# Reading a lipocalin-like surface, one mutation at a time

What must a small helical protein solve to hold this surface? Greasy and aromatic side chains, such as F40, Y72 and V90, sit among arginines (R50, R92, R108, R127) and acids (D44, E46, D106, E110). A binder has to cover the greasy parts while giving each charge a suitable partner.

The target is a lipocalin-like domain-containing protein from Hymenobacter. The binder is a 79-residue minibinder that meets it mainly through its first two helices. Every structure and every binding outcome here is computed, not measured.

Target sequence: MRLVFVLLMVGSLMSCQKDSTAASAAALLPGDWYQQSVTFYHYDLEGRLRSEQTSPSGPHNKLMVTDSTIAYYSDISSGPGPGPTPGQWVVRRYSLQGDTIRYVNDGRPEVIKEISAHRLVLHHPGRAAITPGFSTGYSEHDATYTR

Starting binder sequence: DDEDKMTYDDYQDLDEIQHFLAFSGEKDKKFRKEMFLEAKYLLKKLKKKAKKNPDAKNAYNFLIKKFGKDLIEKVLKLV

A model of the two together, with the target as the first chain:
Amino acid sequence: MRLVFVLLMVGSLMSCQKDSTAASAAALLPGDWYQQSVTFYHYDLEGRLRSEQTSPSGPHNKLMVTDSTIAYYSDISSGPGPGPTPGQWVVRRYSLQGDTIRYVNDGRPEVIKEISAHRLVLHHPGRAAITPGFSTGYSEHDATYTR
Amino acid sequence: DDEDKMTYDDYQDLDEIQHFLAFSGEKDKKFRKEMFLEAKYLLKKLKKKAKKNPDAKNAYNFLIKKFGKDLIEKVLKLV
């Protein structure tokens, strides 16, 4: 009885949170967001979560968001990056569809998992296993930003 | 233009490769191999791109410098 009731309440909250996030995202998303951490989730072939690892981000990793573009800058804190220009790595045009950021030239959307005046969590869906039925799993990550 | 520059997805692949290779210390051998097979796929993609793309070549050399040639070649040879 309690477990079923709790599951129903969690489902309602997630739906309500999603709708609230979508309604506020367009107003809150523009601006500069400073990456604090990235959390990777790794699942085995049975879909079980096997690893959840949060790594701190470099001091200069950020997004610069306008009403139509997102620029991502990474200083690659573990060594010199292959990127050509300090300060800005990639600029992409985007549209916002509810809580989902879709890029004009990019097939991989990013999902706003959480947004407020000071915090942004972007969910990056992973790729499916490259050789299904072989010893590979599923991986995805969340990037956490503040401002 | 495109031949001389990696895309956002290419740099995302580079980041993911590093995360998969960090499982070198994972105790569960089956799960470690699953993670290395993900790295293998992405490494082969990057290595192929490195033949004609200078930024992809620099990214591949960066991985060699960070993780060592022995690990990278071991992962590329996984079955």

Each variant below is compared with the working design, the best binder so far. A mutation is carried forward only if it is predicted to improve on that design.

## D9Q/E38V

Relative to the working design, would D9Q on helix 1 together with E38V on helix 2 be expected to raise or lower binding to the target?

Lower it, most likely. In the working design, binder D9 sits near the target's D106, a like charge, and E38 only grazes I130, T136, G137 and Y138. Both mutations remove a negative charge, yet the model finds no reliable pose for the variant. The contacts therefore cannot explain the loss or divide it between the two. The working design stays as it was.

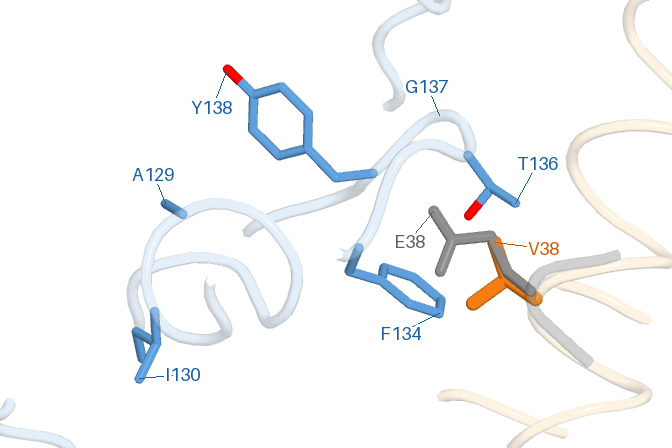
Close-up of E38V near the target's A129, I130, F134, T136, G137 and Y138, with the old side chain gray, the new one orange and the target's residues blue. The close-ups each come from a single predicted structure, whose polar contacts are dashed; the description keeps to bonds found in a majority of the models.

## E16A

How would you rate E16A, on helix 1, as a modification to the binder's binding?

Harmful, most likely. E16 lies against the target's F40 and forms salt bridges with R108 and R127. Alanine has no charge to offer two arginines, which probably accounts for the loss, though the variant's own pose is too uncertain to show what replaces those contacts. E16 is kept.

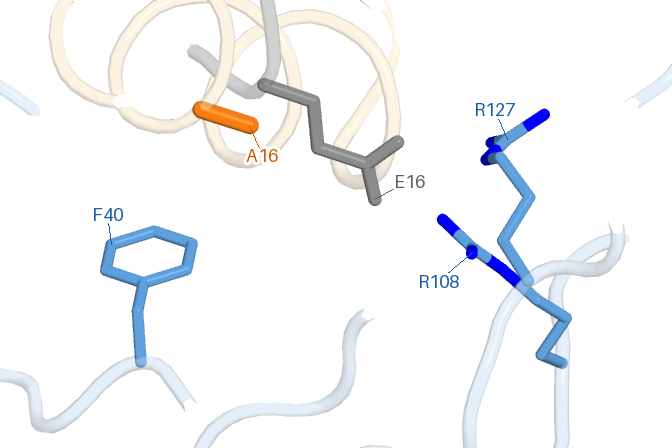
Close-up of E16A with the target's F40, R108 and R127.

## M35I

How should the M35I variant, changed on helix 2, be ranked against the working design in binding the target?

Above it, by prediction. Methionine and isoleucine both rest against the target's H42, so the direct contact is of the same kind. Elsewhere, binder H19 gains a hydrogen bond to H42, and E38 gains one to S139. These may contribute, but the contacts do not prove why isoleucine does better. I35 joins the working design.

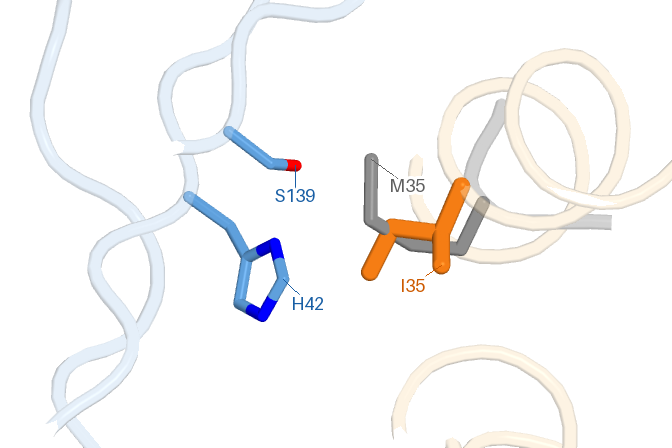
Close-up of M35I with the target's H42 and S139.

## D15L

What consequence does D15L, on helix 1, have for the binding of the binder to the target?

Binding is predicted to become stronger. D15 made only slight contact with the target's Y72, whereas L15 lies against F40 and H141. A greasy side chain probably suits these aromatic neighbors better than a charged one. Nearby, Q12 trades a hydrogen bond to H124 for one to H141, and Y8 loses its packing on V90. L15 is carried forward alongside I35.

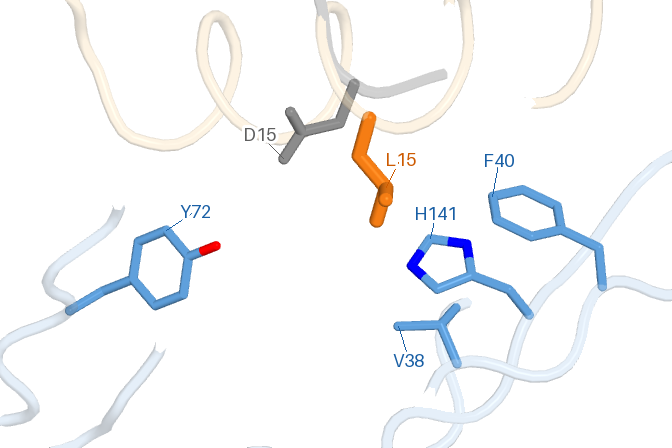
Close-up of D15L with the target's V38, F40, Y72 and H141.

## I35N

Does I35N, at the helix 2 position that now holds isoleucine, leave binding intact?

No, it is predicted to impair binding severely. I35 packs on the target's H42; N35 forms a hydrogen bond to it instead. The likely reason is that a polar side chain gives up greasy contact here, and one hydrogen bond does not make up for it. L42 also shifts its packing from R127 to I130. The working design keeps I35.

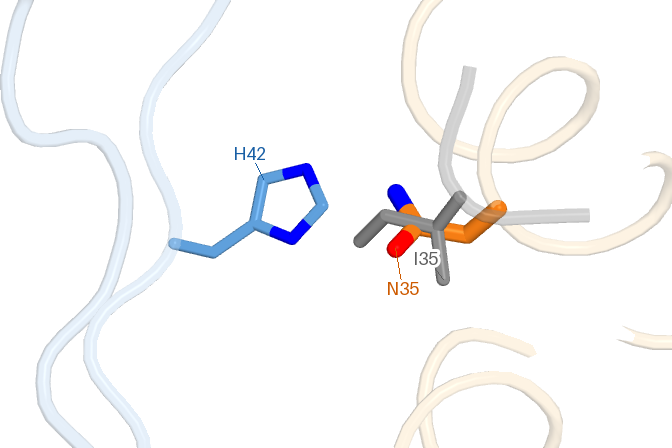
Close-up of I35N with the target's H42.

## H19S

Does the H19S substitution, on helix 1, tend to improve or spoil binding to the target?

It tends to spoil it, according to the prediction. H19 packs on the target's F40, H42 and Q53 and hydrogen-bonds to H42. S19 keeps only the F40 contact. Serine is much smaller and has no aromatic ring, so it probably covers too little of this patch. H19 remains.

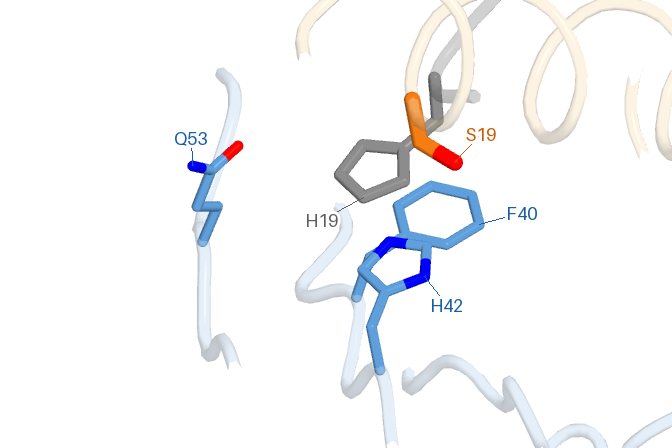
Close-up of H19S with the target's F40, H42 and Q53.

## L15I

Relative to the working design, would L15I, a swap between two greasy side chains on helix 1, be expected to raise or lower binding?

Lower it, most likely, and by a wide margin. L15 touches both F40 and H141 of the target; I15 keeps F40 but loses H141. The two side chains have the same size and polarity, so shape probably matters here: isoleucine branches closer to the backbone. L15 stays.

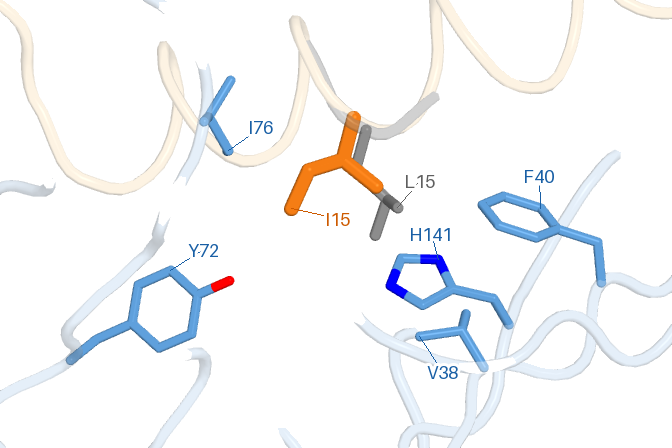
Close-up of L15I with the target's V38, F40, Y72, I76 and H141.

## Y8L

How would you rate Y8L, on helix 1, as a modification to the binder's binding?

Harmful, most likely. Y8 packs on the target's Y72 and R92 and hydrogen-bonds to E110. L8 still packs on Y72 and picks up V90, but loses R92 and the hydrogen bond. Leucine cannot hydrogen-bond through its side chain, which probably leaves E110 poorly served. A new salt bridge from binder D9 to R92 does not rescue the prediction. Y8 is retained.

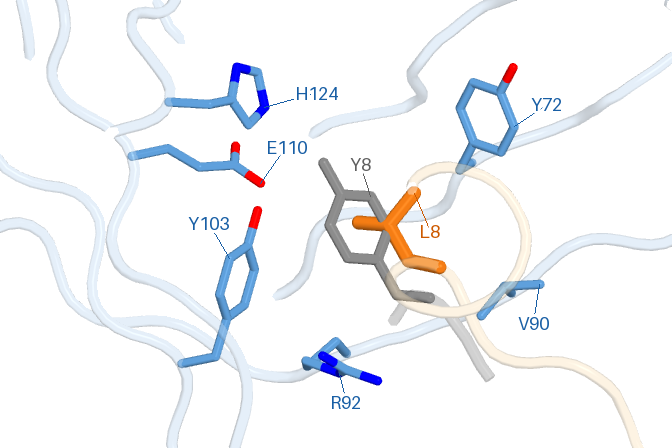
Close-up of Y8L with the target's Y72, V90, R92, Y103, E110 and H124.

## K33P

How should the K33P variant, changed within helix 2, be ranked against the working design?

Far below it, by prediction. Neither K33 nor P33 has a steady contact with the target, so the cause probably lies within the binder: proline disrupts helices. Contacts made by helix 1 also disappear, including E16's salt bridge with R108, F20's packing on S139 and F23's packing on H42. K33 stays.

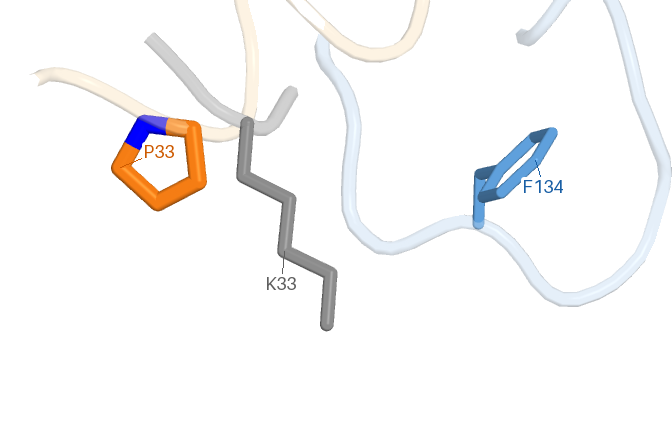
Close-up of K33P with the target's F134.

## F31N/F62L

What consequence does F31N on helix 2, combined with F62L on helix 3, have for the binding of the binder to the target?

Binding is predicted to become much weaker. F31 packs on the target's H42, R50 and S51, while N31 only brushes R50 and S51. Position 62 packs on I76 either way. Losing an aromatic surface at position 31 is a plausible cause, but the whole pose shifts and the mutations came together, so neither can be blamed alone. Both phenylalanines stay.

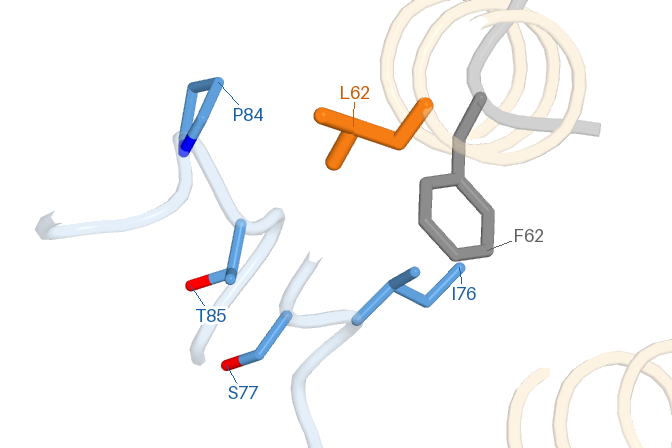
Close-up of F62L with the target's I76, S77, P84 and T85.

## F23N/L42H

Does the pair F23N, on helix 1, and L42H, on helix 2, leave binding intact?

No, it is predicted to impair binding severely. F23 packs on the target's H42 and S51, but N23 merely grazes Q53. L42 packs on R127, but H42 of the binder has only a faint contact with I130. Both changes replace greasy surface with more polar groups, a likely source of the loss, though their shares cannot be separated. F23 and L42 remain.

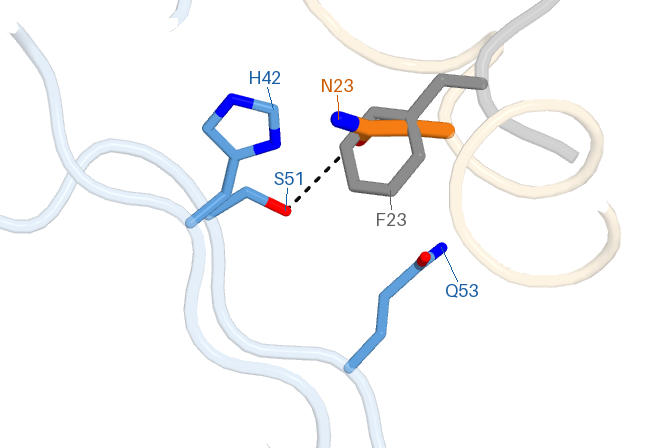
Close-up of F23N with the target's H42, S51 and Q53.

## Y41K

Does the Y41K substitution, on helix 2, tend to improve or spoil binding to the target?

It tends to spoil it, according to the prediction. Y41 packs on the target's I130. K41 reaches different partners, with a hydrogen bond to the backbone of G133 and packing on F134. Those gains probably do not repay the loss of an aromatic ring against a greasy isoleucine. Y41 is kept.

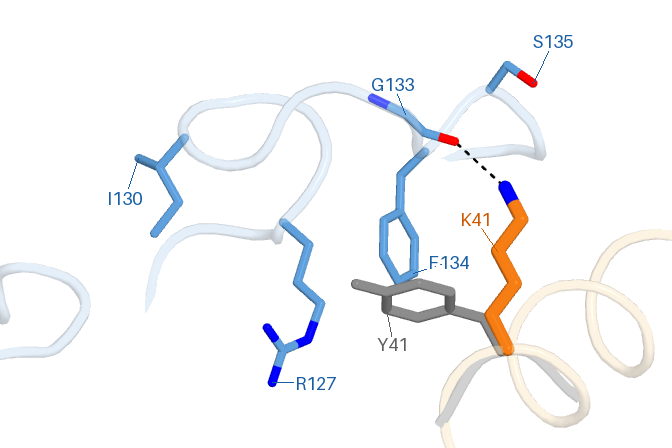
Close-up of Y41K with the target's R127, I130, G133, F134 and S135.

## D9Y/E16I

Relative to the working design, would D9Y and E16I, both on helix 1, be expected to raise or lower binding?

Lower it, most likely, and by a wide margin. Y9 gains a hydrogen bond to the target's D106 and packs on D106 and R108, where D9 had barely met G107. I16 still packs on F40 and touches R127, but both of E16's salt bridges, to R108 and R127, are gone. That lost charge pairing is a plausible cause, although the pose also shifts and the two effects are not isolated. D9 and E16 stay.

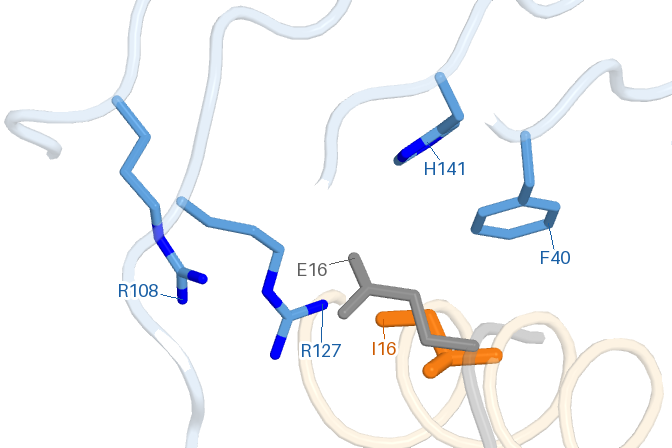
Close-up of E16I with the target's F40, R108, R127 and H141.

## D28G

How would you rate D28G, in the loop between helices 1 and 2, as a modification to the binder's binding?

Harmful, most likely. D28 forms a salt bridge with the target's R50, and G28 has no steady contact at all. With no side chain to carry a charge, glycine probably leaves that arginine without its partner. D28 is retained.

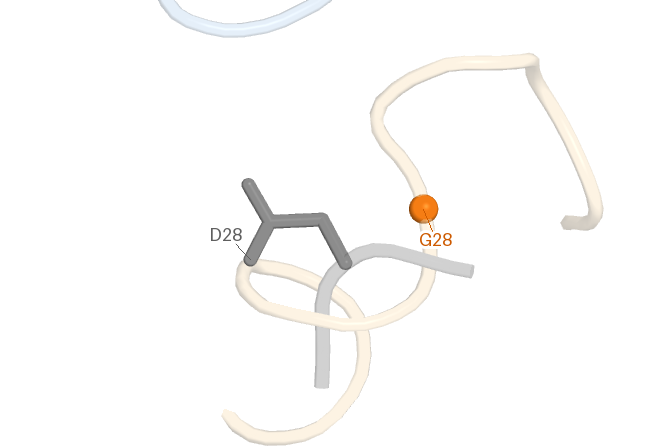
Close-up of D28G, with the old binder laid onto the new pose and no target residue close enough to be drawn.

## D55K/I72V

How should the variant with D55K on helix 3 and I72V on helix 4 be ranked against the working design?

Above it, by prediction. This is not obvious from the mutated positions: D55 gives up a hydrogen bond to the target's Q88, K55 only skims P86 and Q88, and position 72 has no steady contact before or after. Elsewhere, binder Q18 gains hydrogen bonds to S78 and to the backbones of I76 and S78. These may help, but the contacts do not settle the cause or show which mutation matters. K55 and V72 are both carried forward.

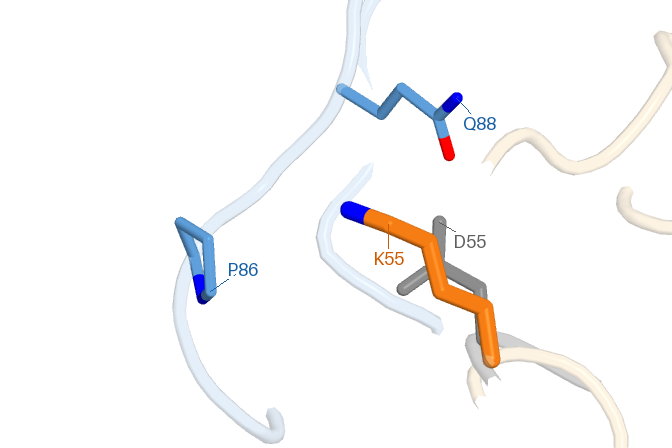
Close-up of D55K with the target's P86 and Q88.

## F31Y

What consequence does F31Y, on helix 2, have for the binding of the binder to the target?

Binding is predicted to become weaker. F31 packs on the target's H42, R50 and S51; Y31 keeps the first two and loses S51. The added hydroxyl finds no hydrogen bond to the target, so its polarity probably brings a cost without a return. Contacts from F20, E34 and Q18 thin out as well. F31 stays.

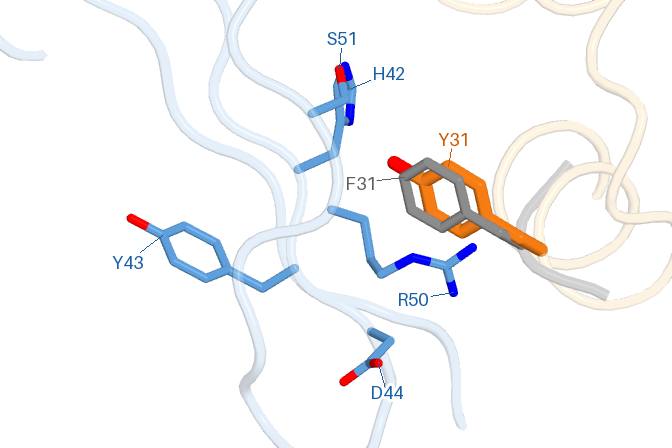
Close-up of F31Y with the target's H42, Y43, D44, R50 and S51.

## The design that results

Which design comes out best overall? It is the one carrying M35I, D15L, D55K and I72V, and it is predicted to bind far better than the starting design.

Final binder sequence: DDEDKMTYDDYQDLLEIQHFLAFSGEKDKKFRKEIFLEAKYLLKKLKKKAKKNPKAKNAYNFLIKKFGKDLVEKVLKLV

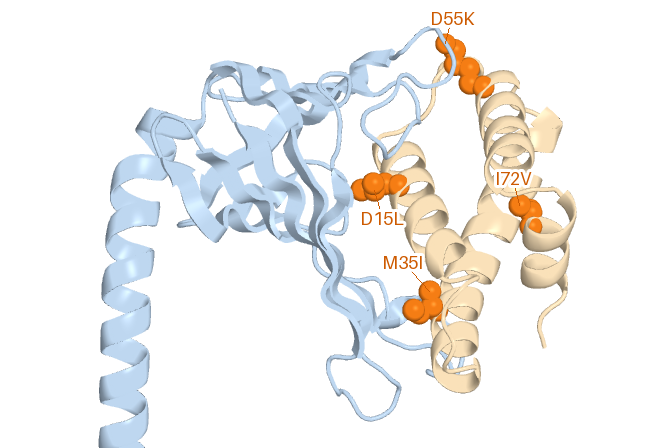
The whole final complex, with the target pale blue, the binder pale orange and the side chains that differ from the start shown as orange spheres.

## What this target wants from a binder

Which positions carry the interface? The predictions favor a greasy and aromatic face on helices 1 and 2, edged with well-placed acids. Against the target's F40 and H141, position 15 favors leucine over both aspartate and isoleucine. Against H42, position 35 favors isoleucine, with methionine next and asparagine far behind. Position 31 favors phenylalanine, since even tyrosine is predicted to cost binding.

Where do polar groups belong? Y8 appears to earn its place by joining an aromatic ring to a hydrogen bond with E110, and H19 by doing much the same at H42. Y41 is favored over lysine beside I130. Acids suit the arginines: E16 faces R108 and R127, and D28 faces R50.

What should be avoided? The predictions disfavor proline within helix 2, even at a position that does not touch the target, and they disfavor trading greasy contact for a lone hydrogen bond at position 35. Some lessons stay open. Mutations at positions 9, 23, 38, 42 and 62 were tried only in company, so their separate effects are unknown, and the gain from D55K/I72V belongs to the pair.